Scientist: The target is a UTRA domain-containing protein from Streptomycetaceae, possibly just one domain of it, and the binder is an antibody Fv.

The target sequence is MSINVTLAKESFTCGVPTEHESKTLKIGSAVPVIRYTRRHVAEDGRIVEVAFPIVRRGDTTVVEFDIPLD

The starting design is VH: DVKLVESGGGLVKPGGSLKLSCAASGFTISDYHMSWVRQTPEKRLEWVAIIFHFEDFTYYSDSVKGRFTISRDNAKNTLYLQMSSLKSEDTAMYYCTRLVVLLDSPAGMDYWGQGTSVTVSS VL: DIQMTQSPASLSASVGETVTITCRASGNIRNGLAWYQQKQGKSPQLLVYNAYSLEDGVPSRFSGSGSGTQYSLKINSLQPEDFGSYYCQHNYSVPLTFGGGTKLEIK

Predicted structure:
Amino acid sequence: MSINVTLAKESFTCGVPTEHESKTLKIGSAVPVIRYTRRHVAEDGRIVEVAFPIVRRGDTTVVEFDIPLD
Amino acid sequence: DVKLVESGGGLVKPGGSLKLSCAASGFTISDYHMSWVRQTPEKRLEWVAIIFHFEDFTYYSDSVKGRFTISRDNAKNTLYLQMSSLKSEDTAMYYCTRLVVLLDSPAGMDYWGQGTSVTVSS
Amino acid sequence: DIQMTQSPASLSASVGETVTITCRASGNIRNGLAWYQQKQGKSPQLLVYNAYSLEDGVPSRFSGSGSGTQYSLKINSLQPEDFGSYYCQHNYSVPLTFGGGTKLEIK
Repeated sequence: MSINVTLAKESFTCGVPTEHESKTLKIGSAVPVIRYTRRHVAEDGRIVEVAFPIVRRGDTTVVEFDIPLD
Repeated sequence: DVKLVESGGGLVKPGGSLKLSCAASGFTISDYHMSWVRQTPEKRLEWVAIIFHFEDFTYYSDSVKGRFTISRDNAKNTLYLQMSSLKSEDTAMYYCTRLVVLLDSPAGMDYWGQGTSVTVSS
Repeated sequence: DIQMTQSPASLSASVGETVTITCRASGNIRNGLAWYQQKQGKSPQLLVYNAYSLEDGVPSRFSGSGSGTQYSLKINSLQPEDFGSYYCQHNYSVPLTFGGGTKLEIK
């Protein structure tokens, strides 16, 4: 029986890069990063999946959403 | 050189507790996601728990949720797995693993320890 | 949760043959797939990450392929040191599930 996912919770956190993040992104240690994750919540409130987090450089990243209106 | 060394395994009766340790050298564990993976006697690999490098978010497989706690001590560069209410199904070789986070492209578990054996038996 | 179905469970082949191991995911994992090799008595070792990329030191006779929900590991011209067990694993989301494994035996 499948667990019904009813909500996706998205988190964006800005911070100073770790040494590993700086090397991977090829950025200096003063360039901020944005860390993103998503959690899927079942109808009973349990967190049933967590998207593996990703990291992007924060000085050039734009986040845009299209929200359809009726 | 990156190295992960697990310890703390042993023989324990059902309902018992153990605390596993994973000493890391050659890198700073707080910069990486860290995980525990176990291998059953049937040779299946099962992910157990993960701690993300930021925000100290922890997640567990359903089979251990509520019984196991993953944690780390950054000053000692050591990862832990506190196991409680142990069952025979928890009998396995327990591995400490490191995960690398890449841009939009998750990487696998690039370093594994040698493992520490846990046997839960009457 | 995304489940990984790995086949075959066991495989016998001769030195010099080419073999293919497959993994099917129950949902799109967008190339978030790794392959591991485990030799007898050793811990697993990463062979392939991001579905296609070889870990440093892995011979070029290994290759990964696939997309979406269907992925494969191909081993060209088998060598005696290639026998052991192989596992796929997705890392697109938590829980990080493994395939059931493939035991590769050399005839």

What does the site look like?

Colleague: It spans helical residues around His20 and Leu25, strand residues including Arg39, Val50 and Arg56, and loop residues Thr18, Phe52 and Pro53. Binder residues carry HC or LC for heavy or light chain, numbered sequentially along each; the rest are the target's. Every structure and binding outcome here comes from a model, not a measurement.

Scientist: The first variant changes HC leucine 103 to glutamate and HC serine 105 to glycine, in CDR-H3. The start has no reliable pose to show their contacts. Is affinity left intact?

Colleague: Predicted affinity actually increases, making this the parent sequence, the best so far. HC Glu103 rests on Leu25 and its backbone hydrogen-bonds to Arg56, while HC Gly105 grazes Pro53 and Ile54. Glycine's flexibility may help the loop settle, but either mutation could be responsible.

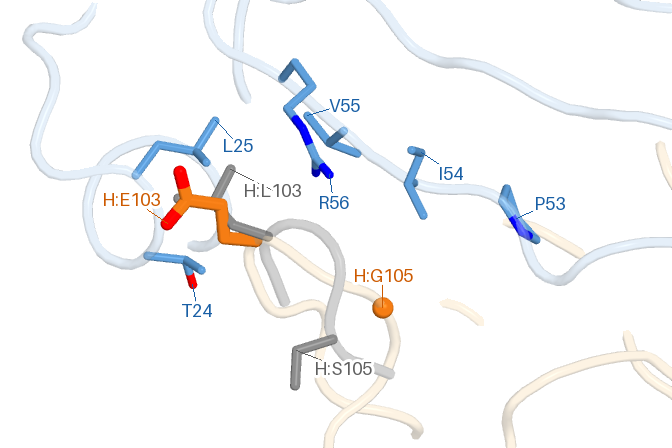
HC leucine 103 to glutamate and serine 105 to glycine near Leu25, Pro53 and Arg56, with old side chains gray, new ones orange and target residues blue. These views use one predicted model apiece and draw its polar contacts as dashes; some don't hold up in repeat predictions, and the text doesn't count them.

Scientist: Next come HC tyrosine 32 to glycine, HC leucine 99 to glutamine, HC glutamate 103 to phenylalanine and LC leucine 96 to isoleucine. The tyrosine contacts His20, the glutamate Leu25 and Arg56, and both leucines Phe52. Characterise the outcome.

Colleague: Impaired binding is predicted, and no dependable pose remains. Removing a ring beside His20 and putting a polar group against Phe52 are both plausible causes.

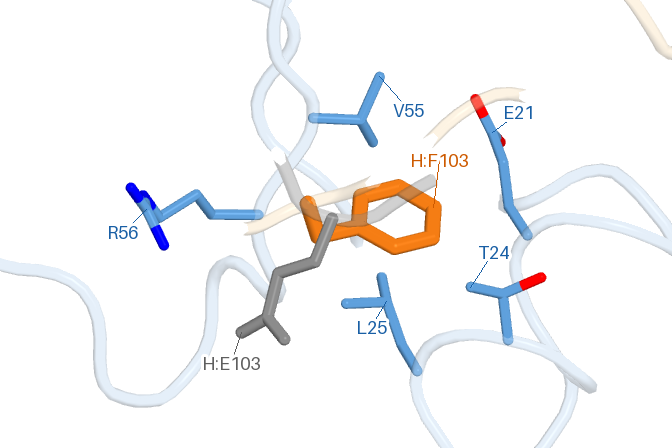
HC glutamate 103 to phenylalanine near Thr24, Leu25 and Arg56.

Scientist: Take HC tyrosine 59 to phenylalanine with LC tyrosine 92 to isoleucine. The first lies against Val50; the second hydrogen-bonds to Phe52, backbone to backbone. Stronger than the parent sequence, or weaker?

Colleague: Neither; it is predicted to bind equivalently, so the parent stays. HC Phe59 keeps Val50 and adds Ile47, though CDR-H3 loses backbone bonds to Thr24 and Arg56. LC Ile92 retains its bond, presumably because that needs no particular side chain.

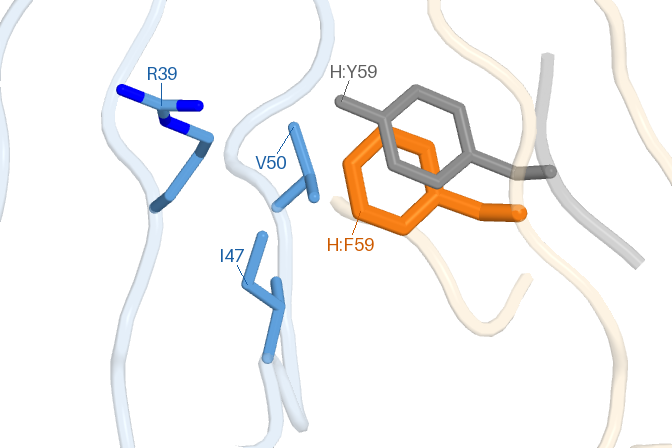
HC tyrosine 59 to phenylalanine near Ile47 and Val50.

Scientist: In CDR-H2, HC Phe52 meets the target's Phe52 and Pro53, while HC His53 touches Arg35 and hydrogen-bonds to Glu21. Tell me what HC phenylalanine 52 to tryptophan plus HC histidine 53 to tyrosine does to affinity.

Colleague: Raises it, in the prediction, and both are carried forward. HC Trp52 covers Thr37, Val50 and Pro53; HC Tyr53 packs against Thr18 and Glu21, keeping the hydrogen bond. HC Glu55 gains a salt bridge to Arg39, and HC Phe57 reaches Arg39 and Val50. The larger rings probably seat the loop better.

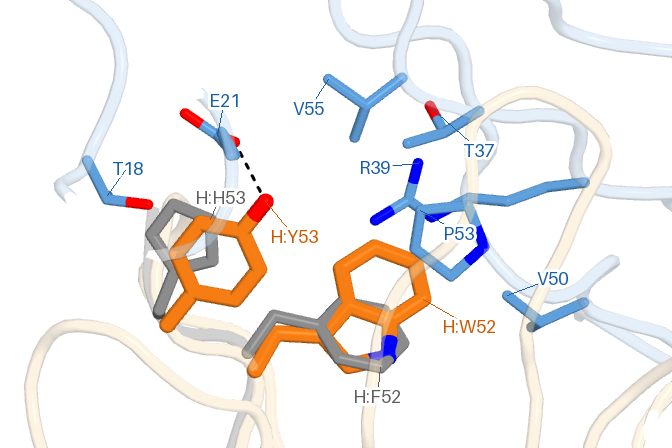
HC phenylalanine 52 to tryptophan and histidine 53 to tyrosine near Glu21, Thr37, Val50 and Pro53.

Scientist: Now HC tyrosine 32 to aspartate, HC isoleucine 50 to threonine, HC phenylalanine 54 to methionine and LC tyrosine 92 to arginine. The originals contact, respectively, His20; Phe52; Arg35, Thr37 and Pro53; and the Phe52 backbone. True or false: this outperforms the parent sequence.

Colleague: False, it is expected to underperform by a wide margin, with no credible pose. Losing so much aromatic and nonpolar surface probably undermines the packing, though no single mutation can be blamed.

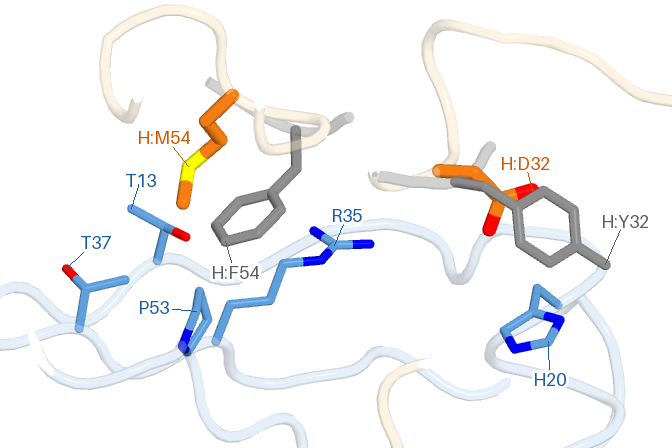
HC phenylalanine 54 to methionine and tyrosine 32 to aspartate near His20, Arg35, Thr37 and Pro53.

Scientist: HC Glu55 pairs with Arg39, and LC Asn91 only brushes Phe52. Does affinity survive HC glutamate 55 to alanine with LC asparagine 91 to glutamine?

Colleague: No, predicted affinity drops. HC Ala55 makes no lasting contact, and neighbouring rings lose Thr37 and Val50. LC Gln91 remains marginal, so the missing salt bridge is the likelier cause.

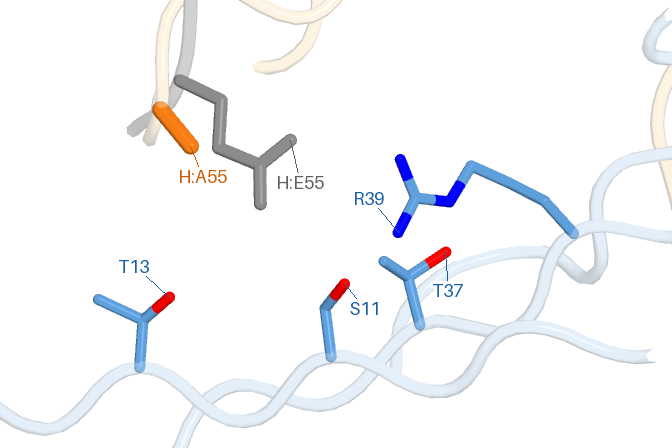
HC glutamate 55 to alanine near Thr37 and Arg39.

Scientist: Consider HC valine 101 to threonine and HC glutamate 103 to methionine. The valine touches Val55 and bonds to His20 through its backbone; the glutamate lies on Leu25 and Arg56. How would you characterise binding?

Colleague: About unchanged in the model, so neither is kept. HC Thr101 merely skims His20 and Pro53, whereas HC Met103 contacts Thr24, Leu25 and Val55, with a backbone bond to Arg56. Losses and gains may cancel.

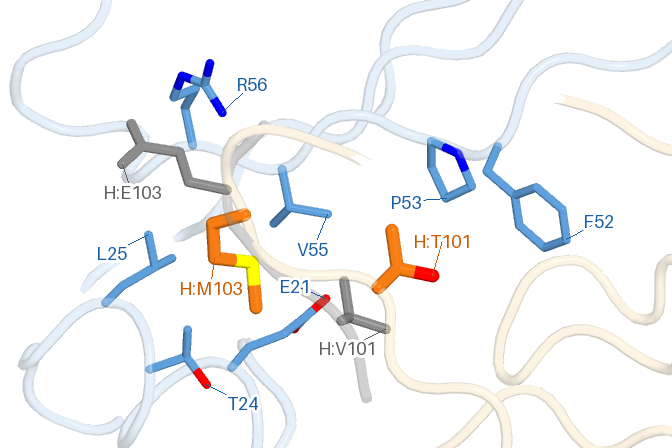
HC glutamate 103 to methionine and valine 101 to threonine near Leu25, Val55 and Arg56.

Scientist: Next are HC tyrosine 53 to asparagine, HC phenylalanine 57 to methionine, HC glutamate 103 to glutamine and LC tyrosine 92 to lysine. The old residues engage, in order, Thr18 and Glu21; Arg39 and Val50; Leu25 and Arg56; and the Phe52 backbone. A stronger binder or a weaker one?

Colleague: A weaker one, by prediction. HC Gln103 and LC Lys92 keep those contacts, but HC Asn53 hardly reaches its partners, HC Met57 disengages, and the HC Glu55 salt bridge disappears. That points toward CDR-H2.

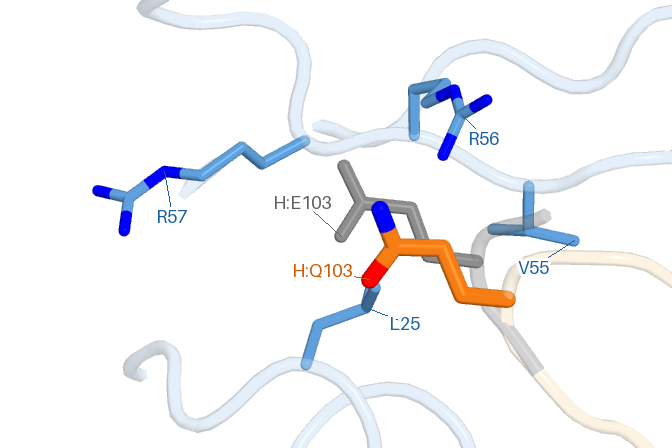
HC glutamate 103 to glutamine near Leu25, Val55 and Arg56.

Scientist: HC His33 sits against Phe52, and LC Val94 against Val50, with a backbone-to-backbone bond. What does HC histidine 33 to methionine plus LC valine 94 to tryptophan do to affinity?

Colleague: Lowers it, the model says. HC Met33 moves to Pro53, and LC Trp94 contacts Val50 and Phe52, bonding to the Val50 backbone. The pose shifts, and HC Tyr32 loses His20. Tryptophan may be too bulky here.

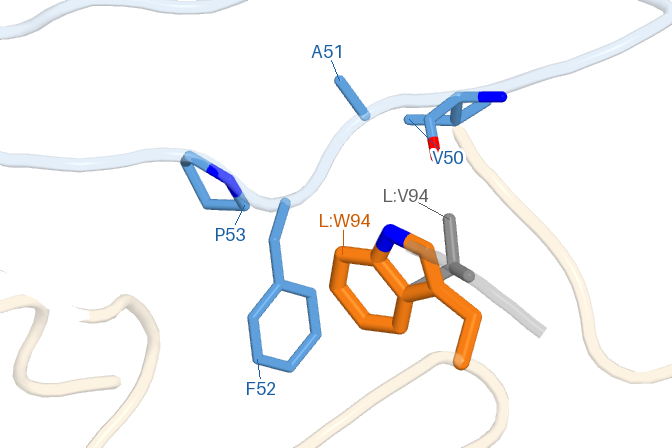
LC valine 94 to tryptophan near Val50 and Phe52.

Scientist: Take HC phenylalanine 57 to isoleucine and HC valine 100 to lysine. The ring lies on Arg39 and Val50, the valine on His20. True or false: this beats the parent sequence.

Colleague: False, it is predicted to underperform. HC Lys100 scarcely meets His20, HC Ile57 has no stable contact, and the HC Glu55 salt bridge goes again. Like methionine, isoleucine seems a poor partner for Arg39.

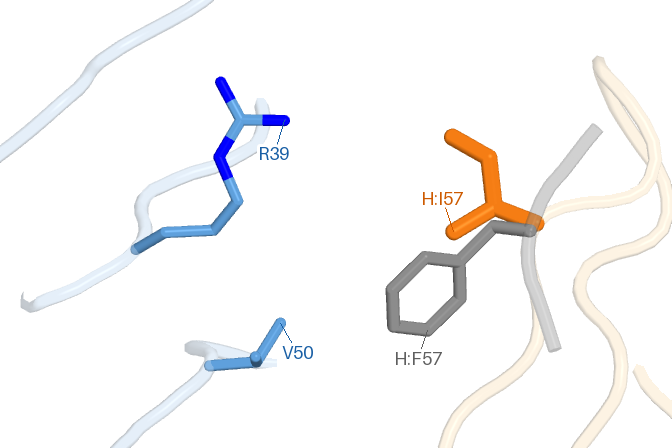
HC phenylalanine 57 to isoleucine near Arg39 and Val50.

Scientist: HC Tyr32 contacts His20, and LC Ser93 contacts Glu49. Does HC tyrosine 32 to asparagine with LC serine 93 to valine leave affinity intact?

Colleague: No, modelled affinity falls. LC Val93 keeps Glu49 and adds Ala51, but HC Asn32 nearly loses His20. Each variant replacing this tyrosine has fared worse, suggesting the ring matters, although none changes it alone.

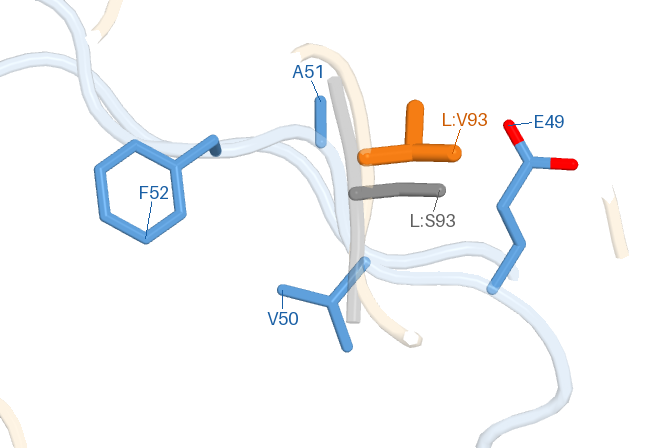
LC serine 93 to valine near Glu49 and Ala51.

Scientist: Now HC histidine 33 to phenylalanine, HC valine 101 to leucine, LC asparagine 91 to glycine and LC serine 93 to threonine. The histidine touches Phe52, the valine His20 and Val55, and the serine Glu49; the asparagine grazes Phe52. Characterise the result.

Colleague: Improved binding is predicted, giving a new parent sequence. HC Phe33 spans Phe52 and Pro53. HC Leu101 keeps its backbone bond and packs against His20, Glu21 and Val55. LC Thr93 adds Val50 and Ala51, while LC Gly91 stays peripheral. Fuller packing probably outweighs HC Asp31 now sitting near the like-charged Glu19.

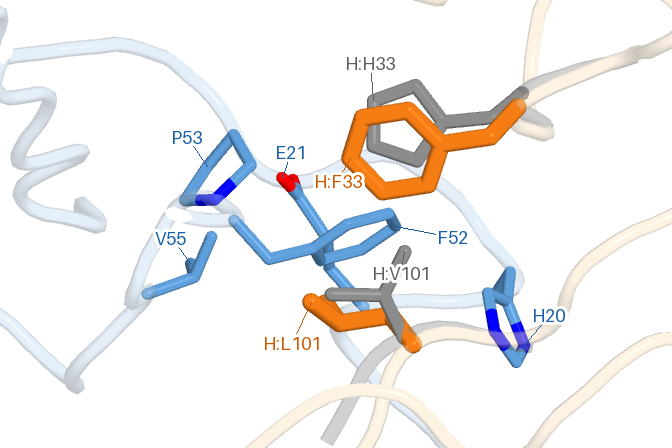
HC valine 101 to leucine and histidine 33 to phenylalanine near His20, Phe52, Pro53 and Val55.

Scientist: HC Phe33 covers Phe52 and Pro53, and HC Tyr59 now rests on Ile47, bonding to its backbone. Is HC phenylalanine 33 to valine with HC tyrosine 59 to asparagine stronger or weaker?

Colleague: Weaker, as computed. HC Val33 retains only Phe52, and HC Asn59 just brushes Val50. Both are probably too short to replace the rings.

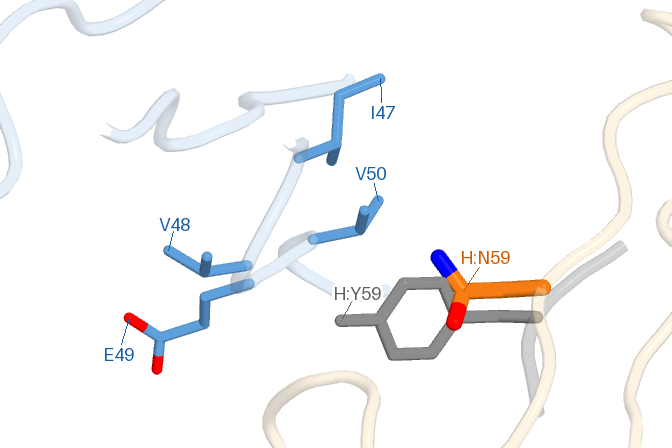
HC tyrosine 59 to asparagine near Ile47 and Val50.

Scientist: Tell me what HC leucine 102 to glutamate and HC glutamate 103 to alanine do to affinity. The leucine skims Thr24; the glutamate touches Leu25, with a backbone bond to Arg56.

Colleague: They leave predicted affinity about unchanged, and the parent stands. HC Glu102 is equally marginal. HC Ala103 loses Leu25 but keeps the bond, so the backbone may matter more than the side chain there.

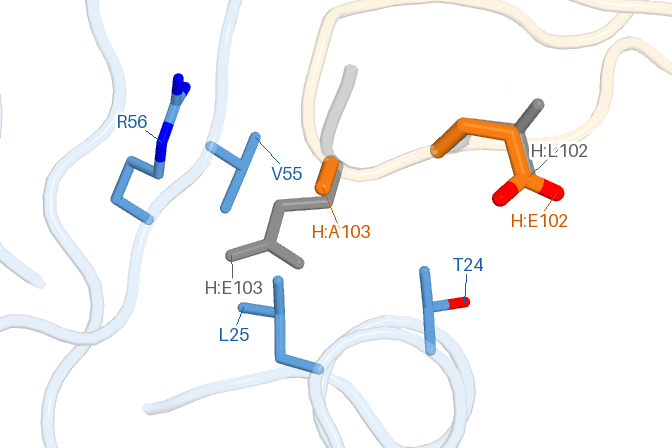
HC glutamate 103 to alanine and leucine 102 to glutamate near Thr24, Leu25 and Arg56.

Scientist: Consider HC phenylalanine 57 to glutamate and LC valine 94 to isoleucine. The ring contacts Arg39 and Val50; the valine packs and backbone-bonds with Val50. True or false: this outperforms the parent sequence.

Colleague: True, it is predicted to, and both are kept. HC Glu57 forms a salt bridge with Arg39, and HC Tyr59 leaves Ile47 to hydrogen-bond with that arginine. LC Ile94 holds Val50 and adds Phe52. Glutamate offers a charge that methionine and isoleucine lack at HC 57, and LC Ile94 adds reach without tryptophan's bulk; either could explain the gain.

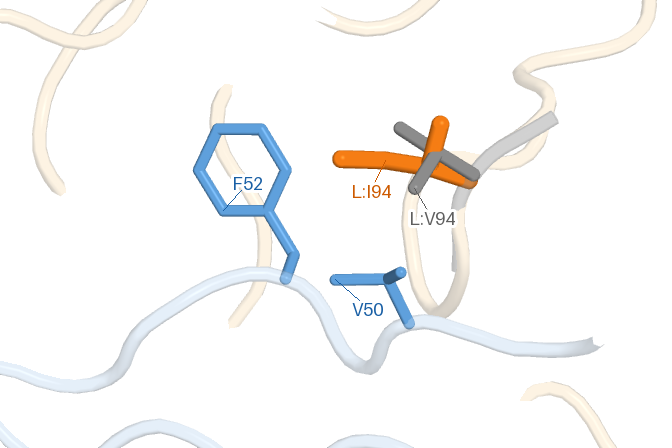
LC valine 94 to isoleucine near Val50 and Phe52.

Scientist: HC Pro106 lightly touches Phe52, and LC Pro95 has no steady contact. Is affinity intact after HC proline 106 to glycine and LC proline 95 to serine?

Colleague: Yes, predicted affinity holds, and the parent stays. Neither replacement engages further. LC Leu96 gains Phe52 while HC Asp104 loses a salt bridge to Arg56, perhaps an even trade.

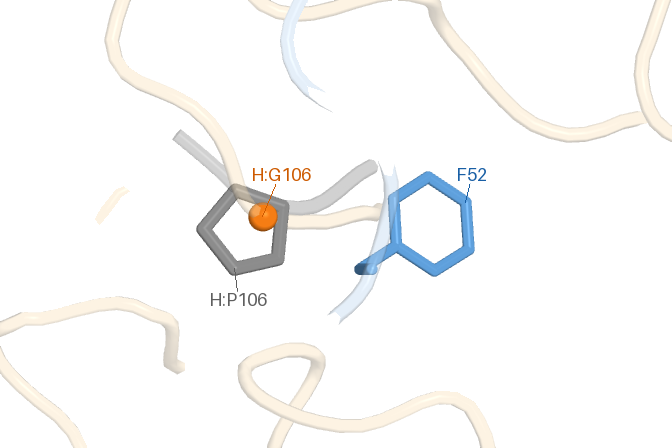
HC proline 106 to glycine near Phe52.

Scientist: Which design is best overall?

Colleague: The parent sequence that gained HC Glu57 and LC Ile94. It is predicted to bind far better than the start, with moderate confidence in its interface.

Its sequence is VH: DVKLVESGGGLVKPGGSLKLSCAASGFTISDYFMSWVRQTPEKRLEWVAIIWYFEDETYYSDSVKGRFTISRDNAKNTLYLQMSSLKSEDTAMYYCTRLVLLEDGPAGMDYWGQGTSVTVSS VL: DIQMTQSPASLSASVGETVTITCRASGNIRNGLAWYQQKQGKSPQLLVYNAYSLEDGVPSRFSGSGSGTQYSLKINSLQPEDFGSYYCQHGYTIPLTFGGGTKLEIK

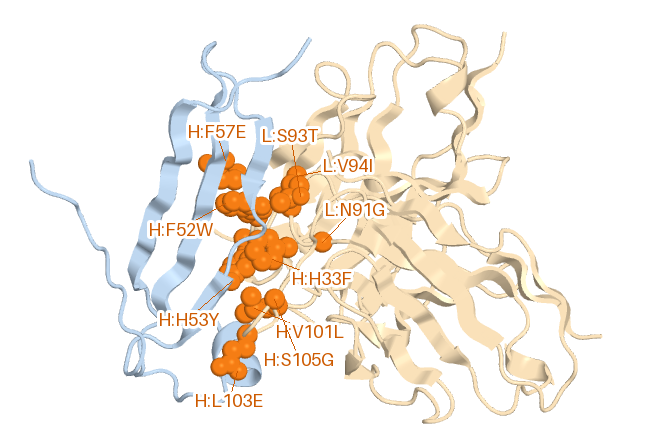
The final complex, with the target pale blue, the binder pale orange and side chains differing from the start as orange spheres.

Scientist: So what does this target want?

Colleague: The predictions favor nonpolar packing around Val50, Phe52 and Pro53, from aromatic HC Phe33, HC Trp52 and HC Phe54 and aliphatic HC Leu99 and LC Ile94. Along the helix, they favor HC Tyr32 on His20, HC Tyr53 bonding to Glu21, and HC Leu101 against both. Arg39 suits glutamates at HC 55 and HC 57, supported by HC Tyr59. LC 92, LC 94, HC 101 and HC 103 supply backbone hydrogen bonds, with some side-chain freedom at LC 92 and HC 103.

The predictions disfavor shrinking the interface rings to small residues, removing the acid at HC 55, aliphatic residues at HC 57 and tryptophan at LC 94. Since mutations always come in groups, each single-position preference remains an inference.